Designing a minibinder for a deazaflavin-dependent oxidoreductase

The starting design is a 63-residue, four-helix minibinder modelled against a nitroreductase family deazaflavin-dependent oxidoreductase from the Terrabacteria group. Every structure and binding effect described here is computed rather than measured.

Target sequence: MSDFNLERWNSEVKNWSSQTNAWNNQVIEEFRANRGNVGGTYEGAVLLLLTTTGARSGKRHTAPLAYLIDGERLIVAASVLGAAHHPAWYHNLVAYPTVTVELDSETFDATATVIAGEERERLWAWATKQWPLLVEHQAKTTRQIPLVALQR

Starting binder sequence: SDEEVQKIVKELVPMMMIGAGNDKYVKKKLSKLSEEEKEAIIKKLKEEYSELLAEFVLKMLNQ

Computed backbone of the complex, before any changes:
């Protein structure tokens, strides 16, 4: 059995917030330089860039995310490795659901919808089959990890 | 080599910190390594970042 300590993990995630910003910026720069990650360091990674409007500041914030394709919708998970709090981009899109997506070499606006109810349960089962570590992230937190659909 | 191990750790950590969804990318990077190099990756993650990141990598390798 793992001797996992949730309180220690949440403290570690907090201590890394500025380093995480630097890592995100590096990924964003490489993504854009490689026209959506079709080469370079992150070749083969499944990435989009999500730009949201800050719920309080009104400023635009860009984060790199993995995604799944569900028909015409892109599905993203607000897992943050199972940290106790939802990421800022989740709060932002709840407040202002019009978001900008960069995927491959395209940039487009999308509407973000938080998936709820029975649909969430079905998509969660499907998503965890695609991303097995998502189960481990959920096990590290008491918050229900949101699934968000992005649709053009 | 130690240089190769350090390079791979620097590539993996940003992808892992994005969250779930890049397990296949991480596994692919690791699949090219000897068992000794995988052990060095785990050790470096544990020592320089966190035991949790090392735990996630171990879980990916055992999937």
């Amino acid at each position: 059995m793992s001797d996992f300590n949730l309180e220690r993990w949440n403290s570690e995630v907090k201590n890394w917030s500025s380093q995480t910003n630097a890592w995100n910026n590096q990924v964003i720069e490489e993504f854009r330089a490689n026209r959506g990650n079709v080469g370079g360091t992150y070749e083969g990674a499944v990435l989009l860039l999500l730009t949201t409007t800050g719920a309080r500041s009104g400023k635009r914030h860009t984060a790199p995310l993995a995604y799944l394709i569900d028909g015409e919708r892109l599905i993203v998970a607000a897992s943050v490795l199972g940290a106790a709090h939802h990421p800022a981009w989740y709060h932002n899109l709840v407040a202002y659901p019009t978001v900008t997506v960069e995927l491959d070499s395209e940039t487009f606006d999308a509407t973000a919808t938080v998936i709820a109810g029975e649909e969430r349960e079905r998509l969660w089962a499907w998503a965890t089959k695609q991303w097995p570590l998502l189960v481990e992230h959920q096990a590290k937190t008491t918050r229900q990890i949101p699934l968000v659909a992005l649709q053009r | 080599s130690d240089e190769e191990v350090q390079k791979i750790v620097k590539e993996l950590v940003p992808m892992m910190m994005i969250g779930a969804g890049n397990d296949k990318y991480v596994k692919k990077k690791l699949s090219k390594l000897s068992e000794e190099e995988k052990e060095a990756i785990i050790k470096k993650l544990k020592e320089e970042y966190s035991e949790l990141l090392a735990e996630f990598v171990l879980k990916m390798l055992n999937q």

The binder's first helix lies against target Trp16, Trp23, Val27, Tyr42, Pro64 and Leu65. The following loop and second helix form hydrogen bonds to target Ser79 and the backbone of Val46, Leu133 and Thr41. The third helix touches target Trp23, while the fourth runs from target Phe4 and Trp9 to Leu133, forming salt bridges with Glu136 and Lys140. Each design makes one or more replacements in the template, the most favorable binder up to that point, and is compared with it.

1. Problem: What does M60I do in the binder's fourth helix? Solution: It is predicted to strengthen binding, and this design becomes the template. Ile60 rests against target Leu133 as Met60 did, and binder Lys59 no longer sits near the like charge of target Lys140. A less flexible hydrophobic side chain may suit the leucine, and reduced repulsion may also help.

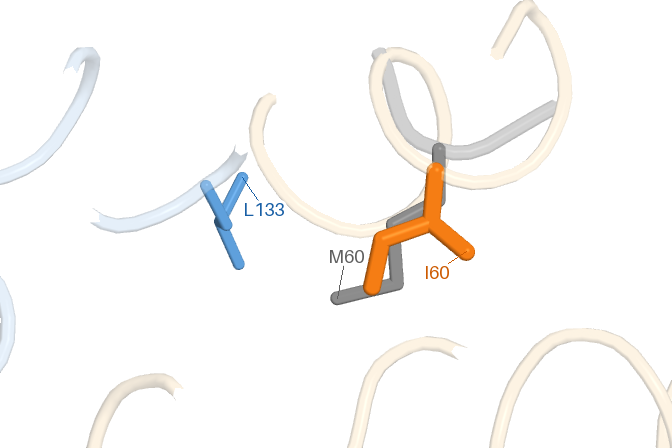
M60I beside target Leu133, with the old side chain gray, the new one orange and the target blue. Throughout, dashed lines are the polar contacts of just the one model drawn; a bond that most other predictions lack is treated as absent in the text.

2. Problem: How does A20I fare in the loop after the first helix? Solution: It is computed to be unfavorable, so Ala20 stays. Isoleucine keeps the backbone hydrogen bond to target Ser79 and contacts with Trp131 and Leu134, adding Leu133 and His137. However, binder Asp23 loses its hydrogen bond to target Leu133, and binder Phe56 leaves target Leu133 and Glu136. The extra bulk seems to displace its neighbors.

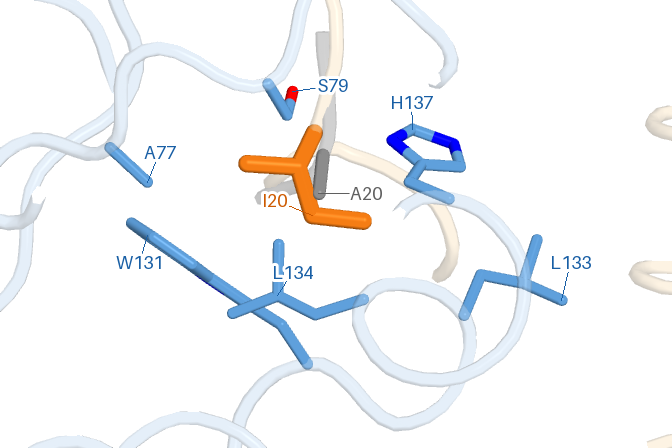
A20I with target Ser79, Trp131, Leu133, Leu134 and His137.

3. Problem: What follows from I18L in the first helix? Solution: The replacement is predicted to weaken binding and is dropped. Ile18 touches target Val27, Pro64 and Leu65, whereas leucine keeps only Pro64 and picks up Leu47. The side chains are equal in size, so the difference probably lies in shape.

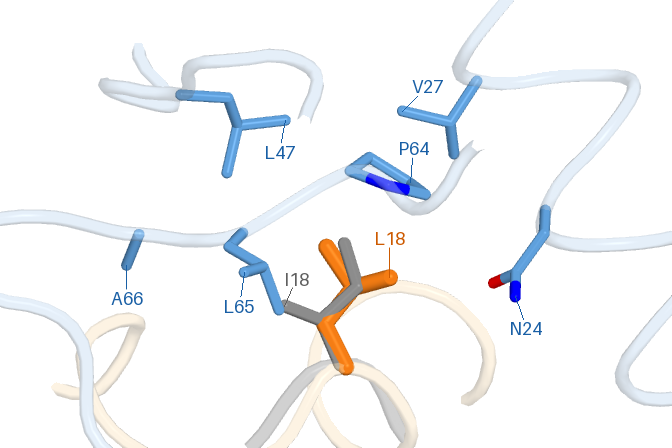
I18L with target Val27, Leu47, Pro64 and Leu65.

4. Problem: What about I18A+L52Q+L53M? Solution: The combination is computed to be favorable, and all three replacements enter the template. Ala18 gives up target Val27 and Pro64, keeps Leu65 and forms a backbone-to-backbone hydrogen bond with Ala66, perhaps because a small side chain allows a closer approach. Gln52 retains target Phe4, Trp9 and Lys140 and adds a hydrogen bond to that lysine. Met53 meets target Trp16 as leucine did, while binder Met17 loses target Trp16 and Trp23. No single replacement can be given the credit.

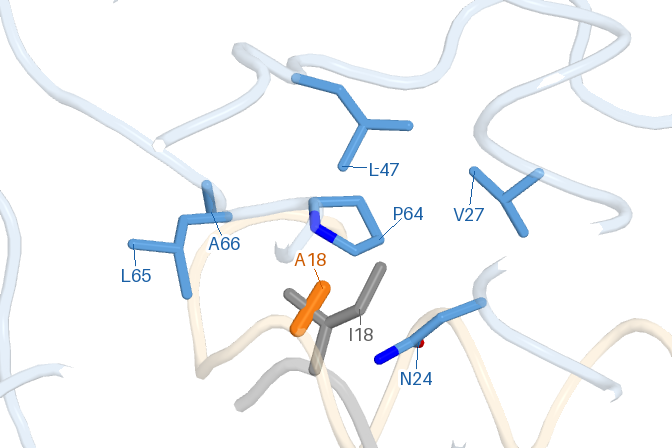
I18A with target Val27, Pro64, Leu65 and Ala66.

5. Problem: How does the binder respond to A20K+Y49D+S50G? Solution: Predicted binding weakens greatly, and the template stands. The design cannot be placed reliably on the target. In the template, Ala20 sits among target Trp131, Leu133 and Leu134, Tyr49 meets target Trp16 and Trp23, and Ser50 touches Trp16. Charges may suit these nonpolar surfaces poorly, and glycine may loosen the loop, but the effects cannot be separated.

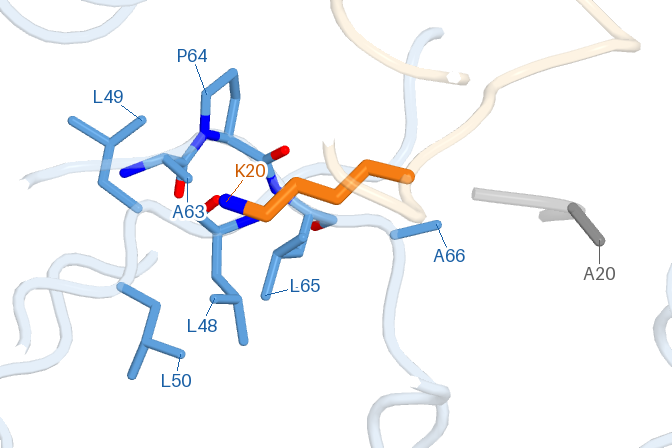
A20K, laid onto the template's pose, with target Pro64, Leu65 and Ala66.

6. Problem: Does K28A, in the second helix, make a difference? Solution: It is computed to be strongly unfavorable, so Lys28 remains. Neither side chain touches the target consistently, and direct contacts do not explain the result. Elsewhere, binder Ala18 loses target Leu65 and its hydrogen bond to Ala66, and binder Glu11 leaves target Thr41, suggesting an indirect shift of the first helix.

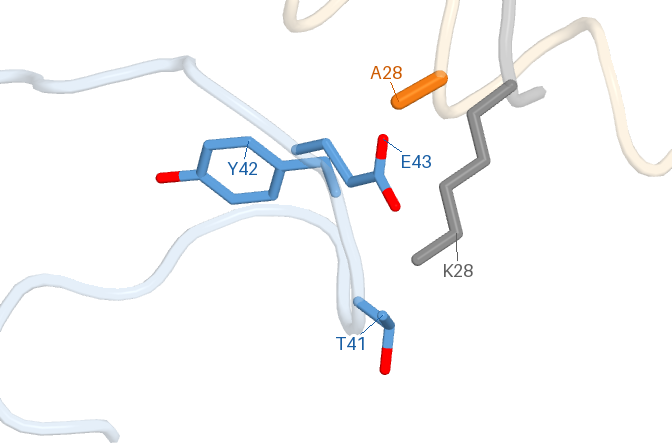
K28A with target Thr41, Tyr42 and Glu43.

7. Problem: What is the effect of E11L+A18N+A20P? Solution: Together they are predicted to weaken binding sharply, and none is kept. Leu11 trades target Thr41 for Gln26 and Tyr42. Asn18 hydrogen-bonds to target Asn24 and touches Pro64, but loses Leu65 and the Ala66 backbone bond. Pro20 loses target Leu133. The new polar contact apparently does not offset these losses, though no one replacement can be blamed.

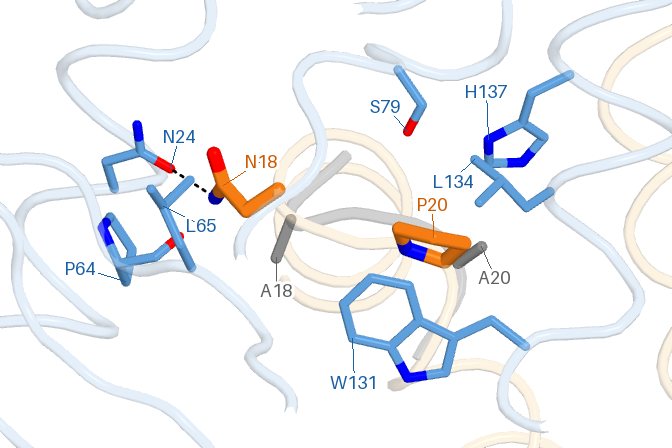
A20P and A18N with target Asn24, Pro64, Leu65, Trp131 and Leu134.

8. Problem: What happens with M15I in the first helix? Solution: Binding is predicted to strengthen, and Ile15 joins the template. It keeps methionine's contacts with target Tyr42 and Leu47 but releases Val27. Binder Tyr25 gains target Glu43 and binder Lys59 gains target Leu133, while binder Gln52 loses its hydrogen bond to target Lys140. A compact, branched side chain may fit this hydrophobic patch more snugly.

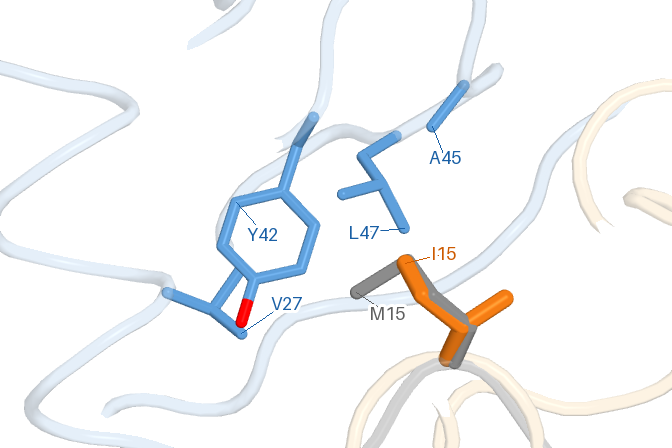
M15I with target Val27, Tyr42 and Leu47.

9. Problem: How does I15W+A18I+Y49V compare? Solution: This design is computed to be highly unfavorable and is set aside. Trp15 leaves target Tyr42 and Leu47 for Trp23. Ile18 touches target Leu47 in place of Leu65 and loses the Ala66 bond, while Val49 moves from target Trp23 to Trp16. So many changed partners suggest that the binder sits differently, possibly pushed by the bulkier first helix.

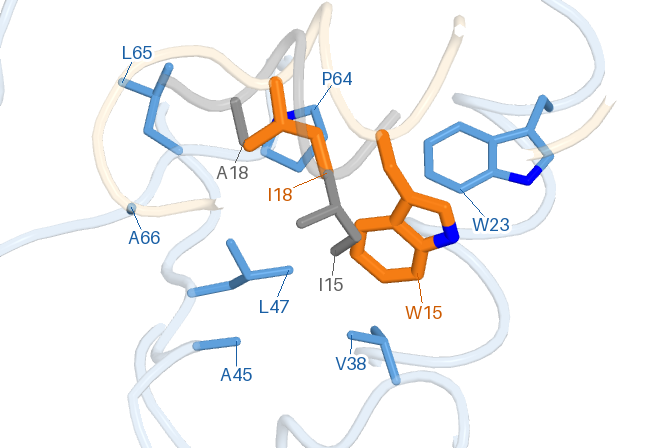
A18I and I15W with target Trp23, Leu47, Leu65 and Ala66.

10. Problem: What comes of E11H+A18W+F56S? Solution: The set is predicted to weaken binding greatly and is not carried forward. His11 keeps target Thr41 and adds Tyr42. Trp18 preserves the backbone bond to target Ala66, hydrogen-bonds to Asn24 and trades Leu65 for Val27, Tyr42, Leu47 and Pro64. Ser56 hydrogen-bonds to target Lys140 but gives up phenylalanine's contacts with Leu81, Leu133, Glu136 and His137. Emptying that site is a plausible cause, although crowding by Trp18 may contribute.

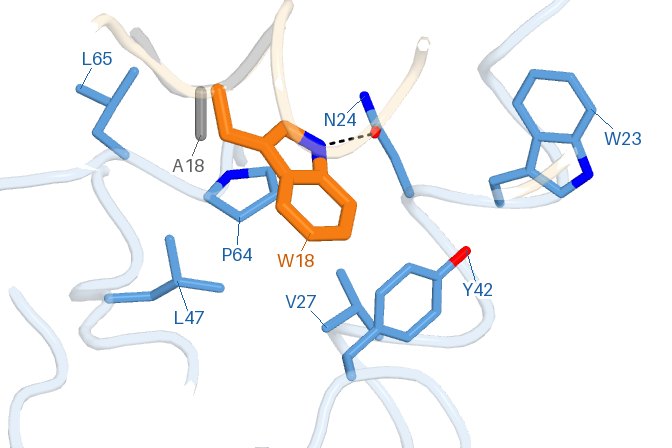
A18W with target Asn24, Val27, Tyr42, Leu47, Pro64 and Leu65.

11. Problem: What does the charge reversal E51R do in the fourth helix? Solution: It is computed to be roughly neutral, and the template keeps Glu51. Glutamate forms a salt bridge with target Arg8, whereas arginine forms one with target Asp3. This end of the target offers a partner for either charge, which probably evens out the exchange.

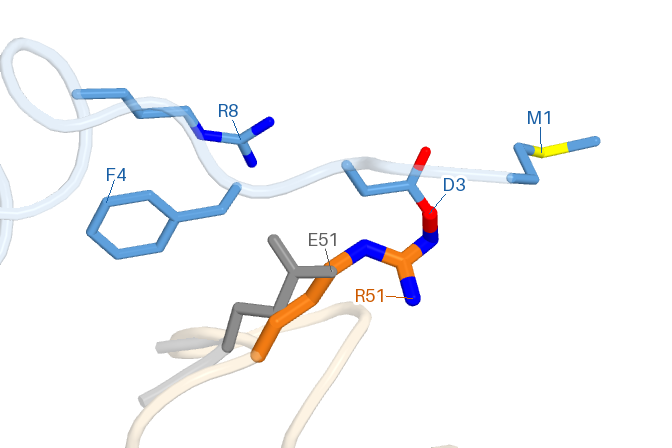
E51R with target Asp3 and Arg8.

12. Problem: And D23N, in the second helix? Solution: The computed effect is unfavorable, so Asp23 stays. Both side chains touch target Leu133, and the contacts do not account for the difference. Aspartate often stabilizes the start of a helix, so its charge might serve the binder's own fold.

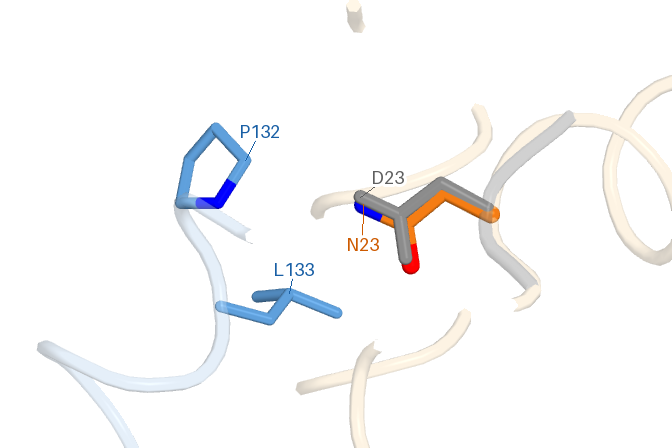
D23N with target Pro132 and Leu133.

13. Problem: How does F56L behave in the fourth helix? Solution: Predicted binding is about unchanged, and Phe56 is retained. Leucine still meets target Leu81, Leu133, Glu136 and His137, losing only Lys140. An aromatic ring therefore seems unnecessary when another sizable nonpolar side chain fills the space.

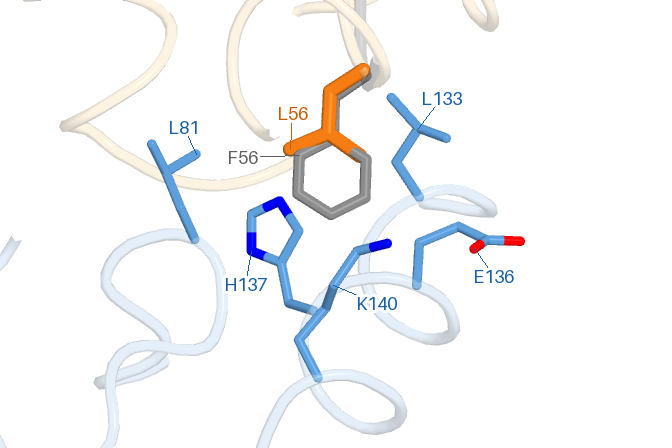
F56L with target Leu81, Leu133, Glu136, His137 and Lys140.

14. Problem: What results from Y25D in the second helix? Solution: It is predicted to weaken binding severely and is discarded. Tyr25 hydrogen-bonds to the backbone of target Thr41 and lies along Tyr42, Glu43 and Ala45. With aspartate, no dependable placement of the binder emerges. The short, charged side chain probably cannot cover this loop and may be repelled by target Glu43.

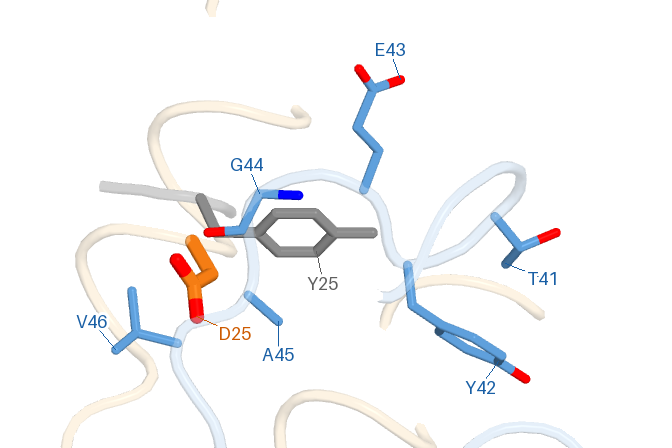
Y25D with target Thr41, Tyr42, Glu43 and Ala45.

15. Problem: Where does P14M+S50D+E51Y lead? Solution: The combination is computed to be unfavorable, leaving the template as it is. Met14 keeps proline's contacts with target Trp23, Val27 and Tyr42. Asp50 adds target Trp9 to Trp16 but lies near the like charge of Glu12. Tyr51 touches target Ser2 and gives up the Arg8 salt bridge, while binder Glu55 loses its bridge to target Lys140. Poorer charge pairing is a likely explanation, though no replacement is isolated.

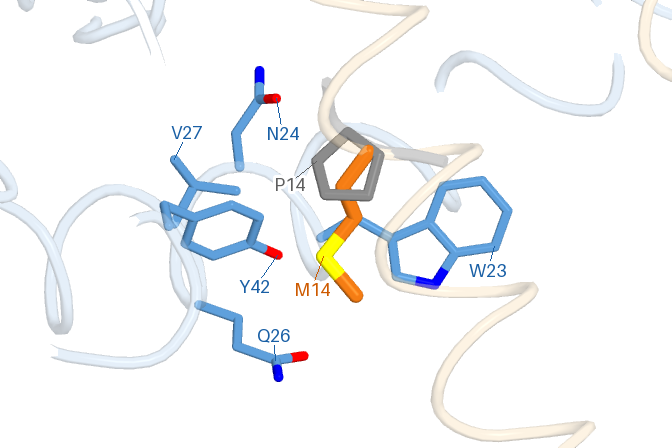
P14M with target Trp23, Val27 and Tyr42.

16. Problem: What does G21F+D23I+F56H bring? Solution: Binding is predicted to weaken greatly, and none of these is adopted. Gly21 only grazes target Ala66 and Trp131, whereas Phe21 presses against both and reaches Ala77, Leu134 and His137. Ile23 still touches target Leu133. His56 keeps only target Leu133 and His137, and binder Ala20 loses target Trp131 and Leu133. Crowding in the loop and added polarity at binder position 56 could each contribute.

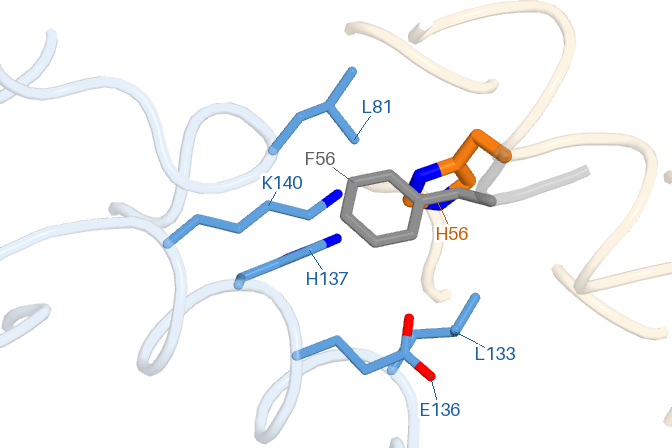
F56H with target Leu81, Leu133, Glu136, His137 and Lys140.

17. Problem: What is the effect of F56Y alone? Solution: It is computed to be strongly unfavorable, so Phe56 stays. Tyrosine retains target Leu133 but loses Leu81, Glu136, His137 and Lys140. Since leucine is tolerated here, the added hydroxyl probably makes the side chain too long or too polar for the site.

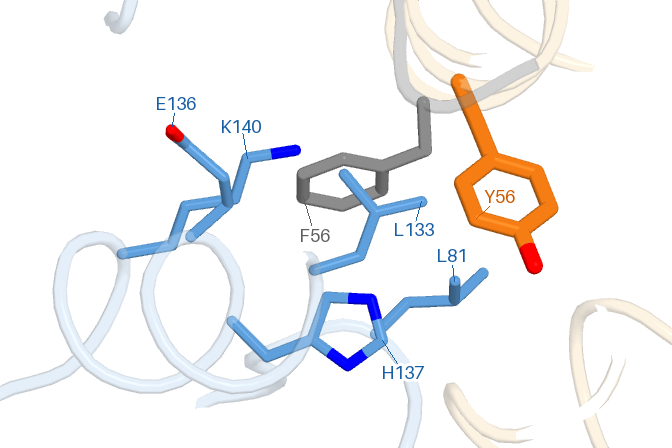
F56Y with target Leu81, Leu133, Glu136, His137 and Lys140.

18. Problem: How does A18F+K46L+F56Y fare? Solution: It is predicted to weaken binding drastically and is not kept. Its position on the target is too uncertain to assign contacts. F56Y is already strongly unfavorable by itself in the predictions, and Phe18 may also crowd the spot where Ala18 meets target Leu65 and Ala66. Binder Lys46 has no consistent target partner in the template, and the effect of replacing it is unknown.

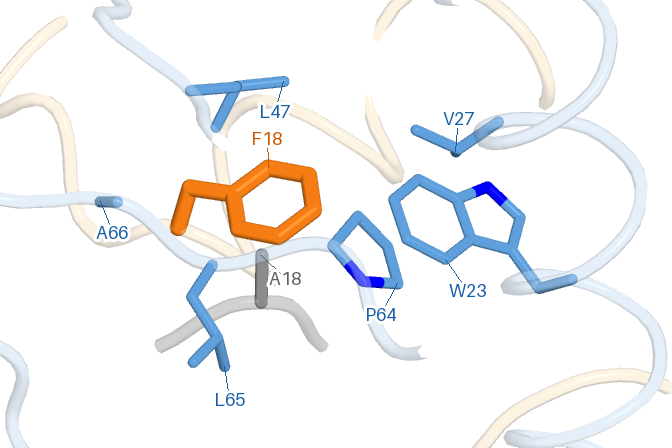
A18F with target Pro64, Leu65 and Ala66.

The best design overall is design 8, which carries M15I+I18A+L52Q+L53M+M60I. It is computed to be far more favorable than the starting design, and its interface is predicted with confidence.

Final binder sequence: SDEEVQKIVKELVPIMMAGAGNDKYVKKKLSKLSEEEKEAIIKKLKEEYSEQMAEFVLKILNQ

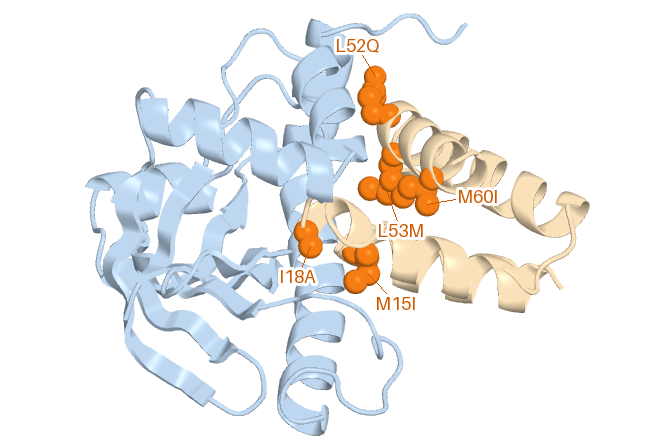
The whole final complex, with the target pale blue, the binder pale orange and the side chains that differ from the start as orange spheres.

For this target, the predictions favor well-fitted nonpolar side chains supported by hydrogen bonds to its backbone. On the binder, they favor isoleucine over methionine at position 15, against target Tyr42 and Leu47, and at position 60, against target Leu133. Binder position 56 does best with phenylalanine or leucine between target Leu81, Leu133 and His137, and position 25 with tyrosine along the target loop from Thr41 to Ala45. Small residues appear to suit binder position 20, beside target Trp131 and Leu134, and position 18, where the backbone pairs with target Ala66, although Ala18 is supported only together with Gln52 and Met53. Binder position 51 accepts either charge.

The predictions favor keeping binder Asp23 and Lys28, even though their contacts do not show why. They argue against tyrosine at binder position 56, aspartate at 25 and added bulk at 20 and, less certainly, against large side chains at 18 and 21 or a negative charge near target Glu12.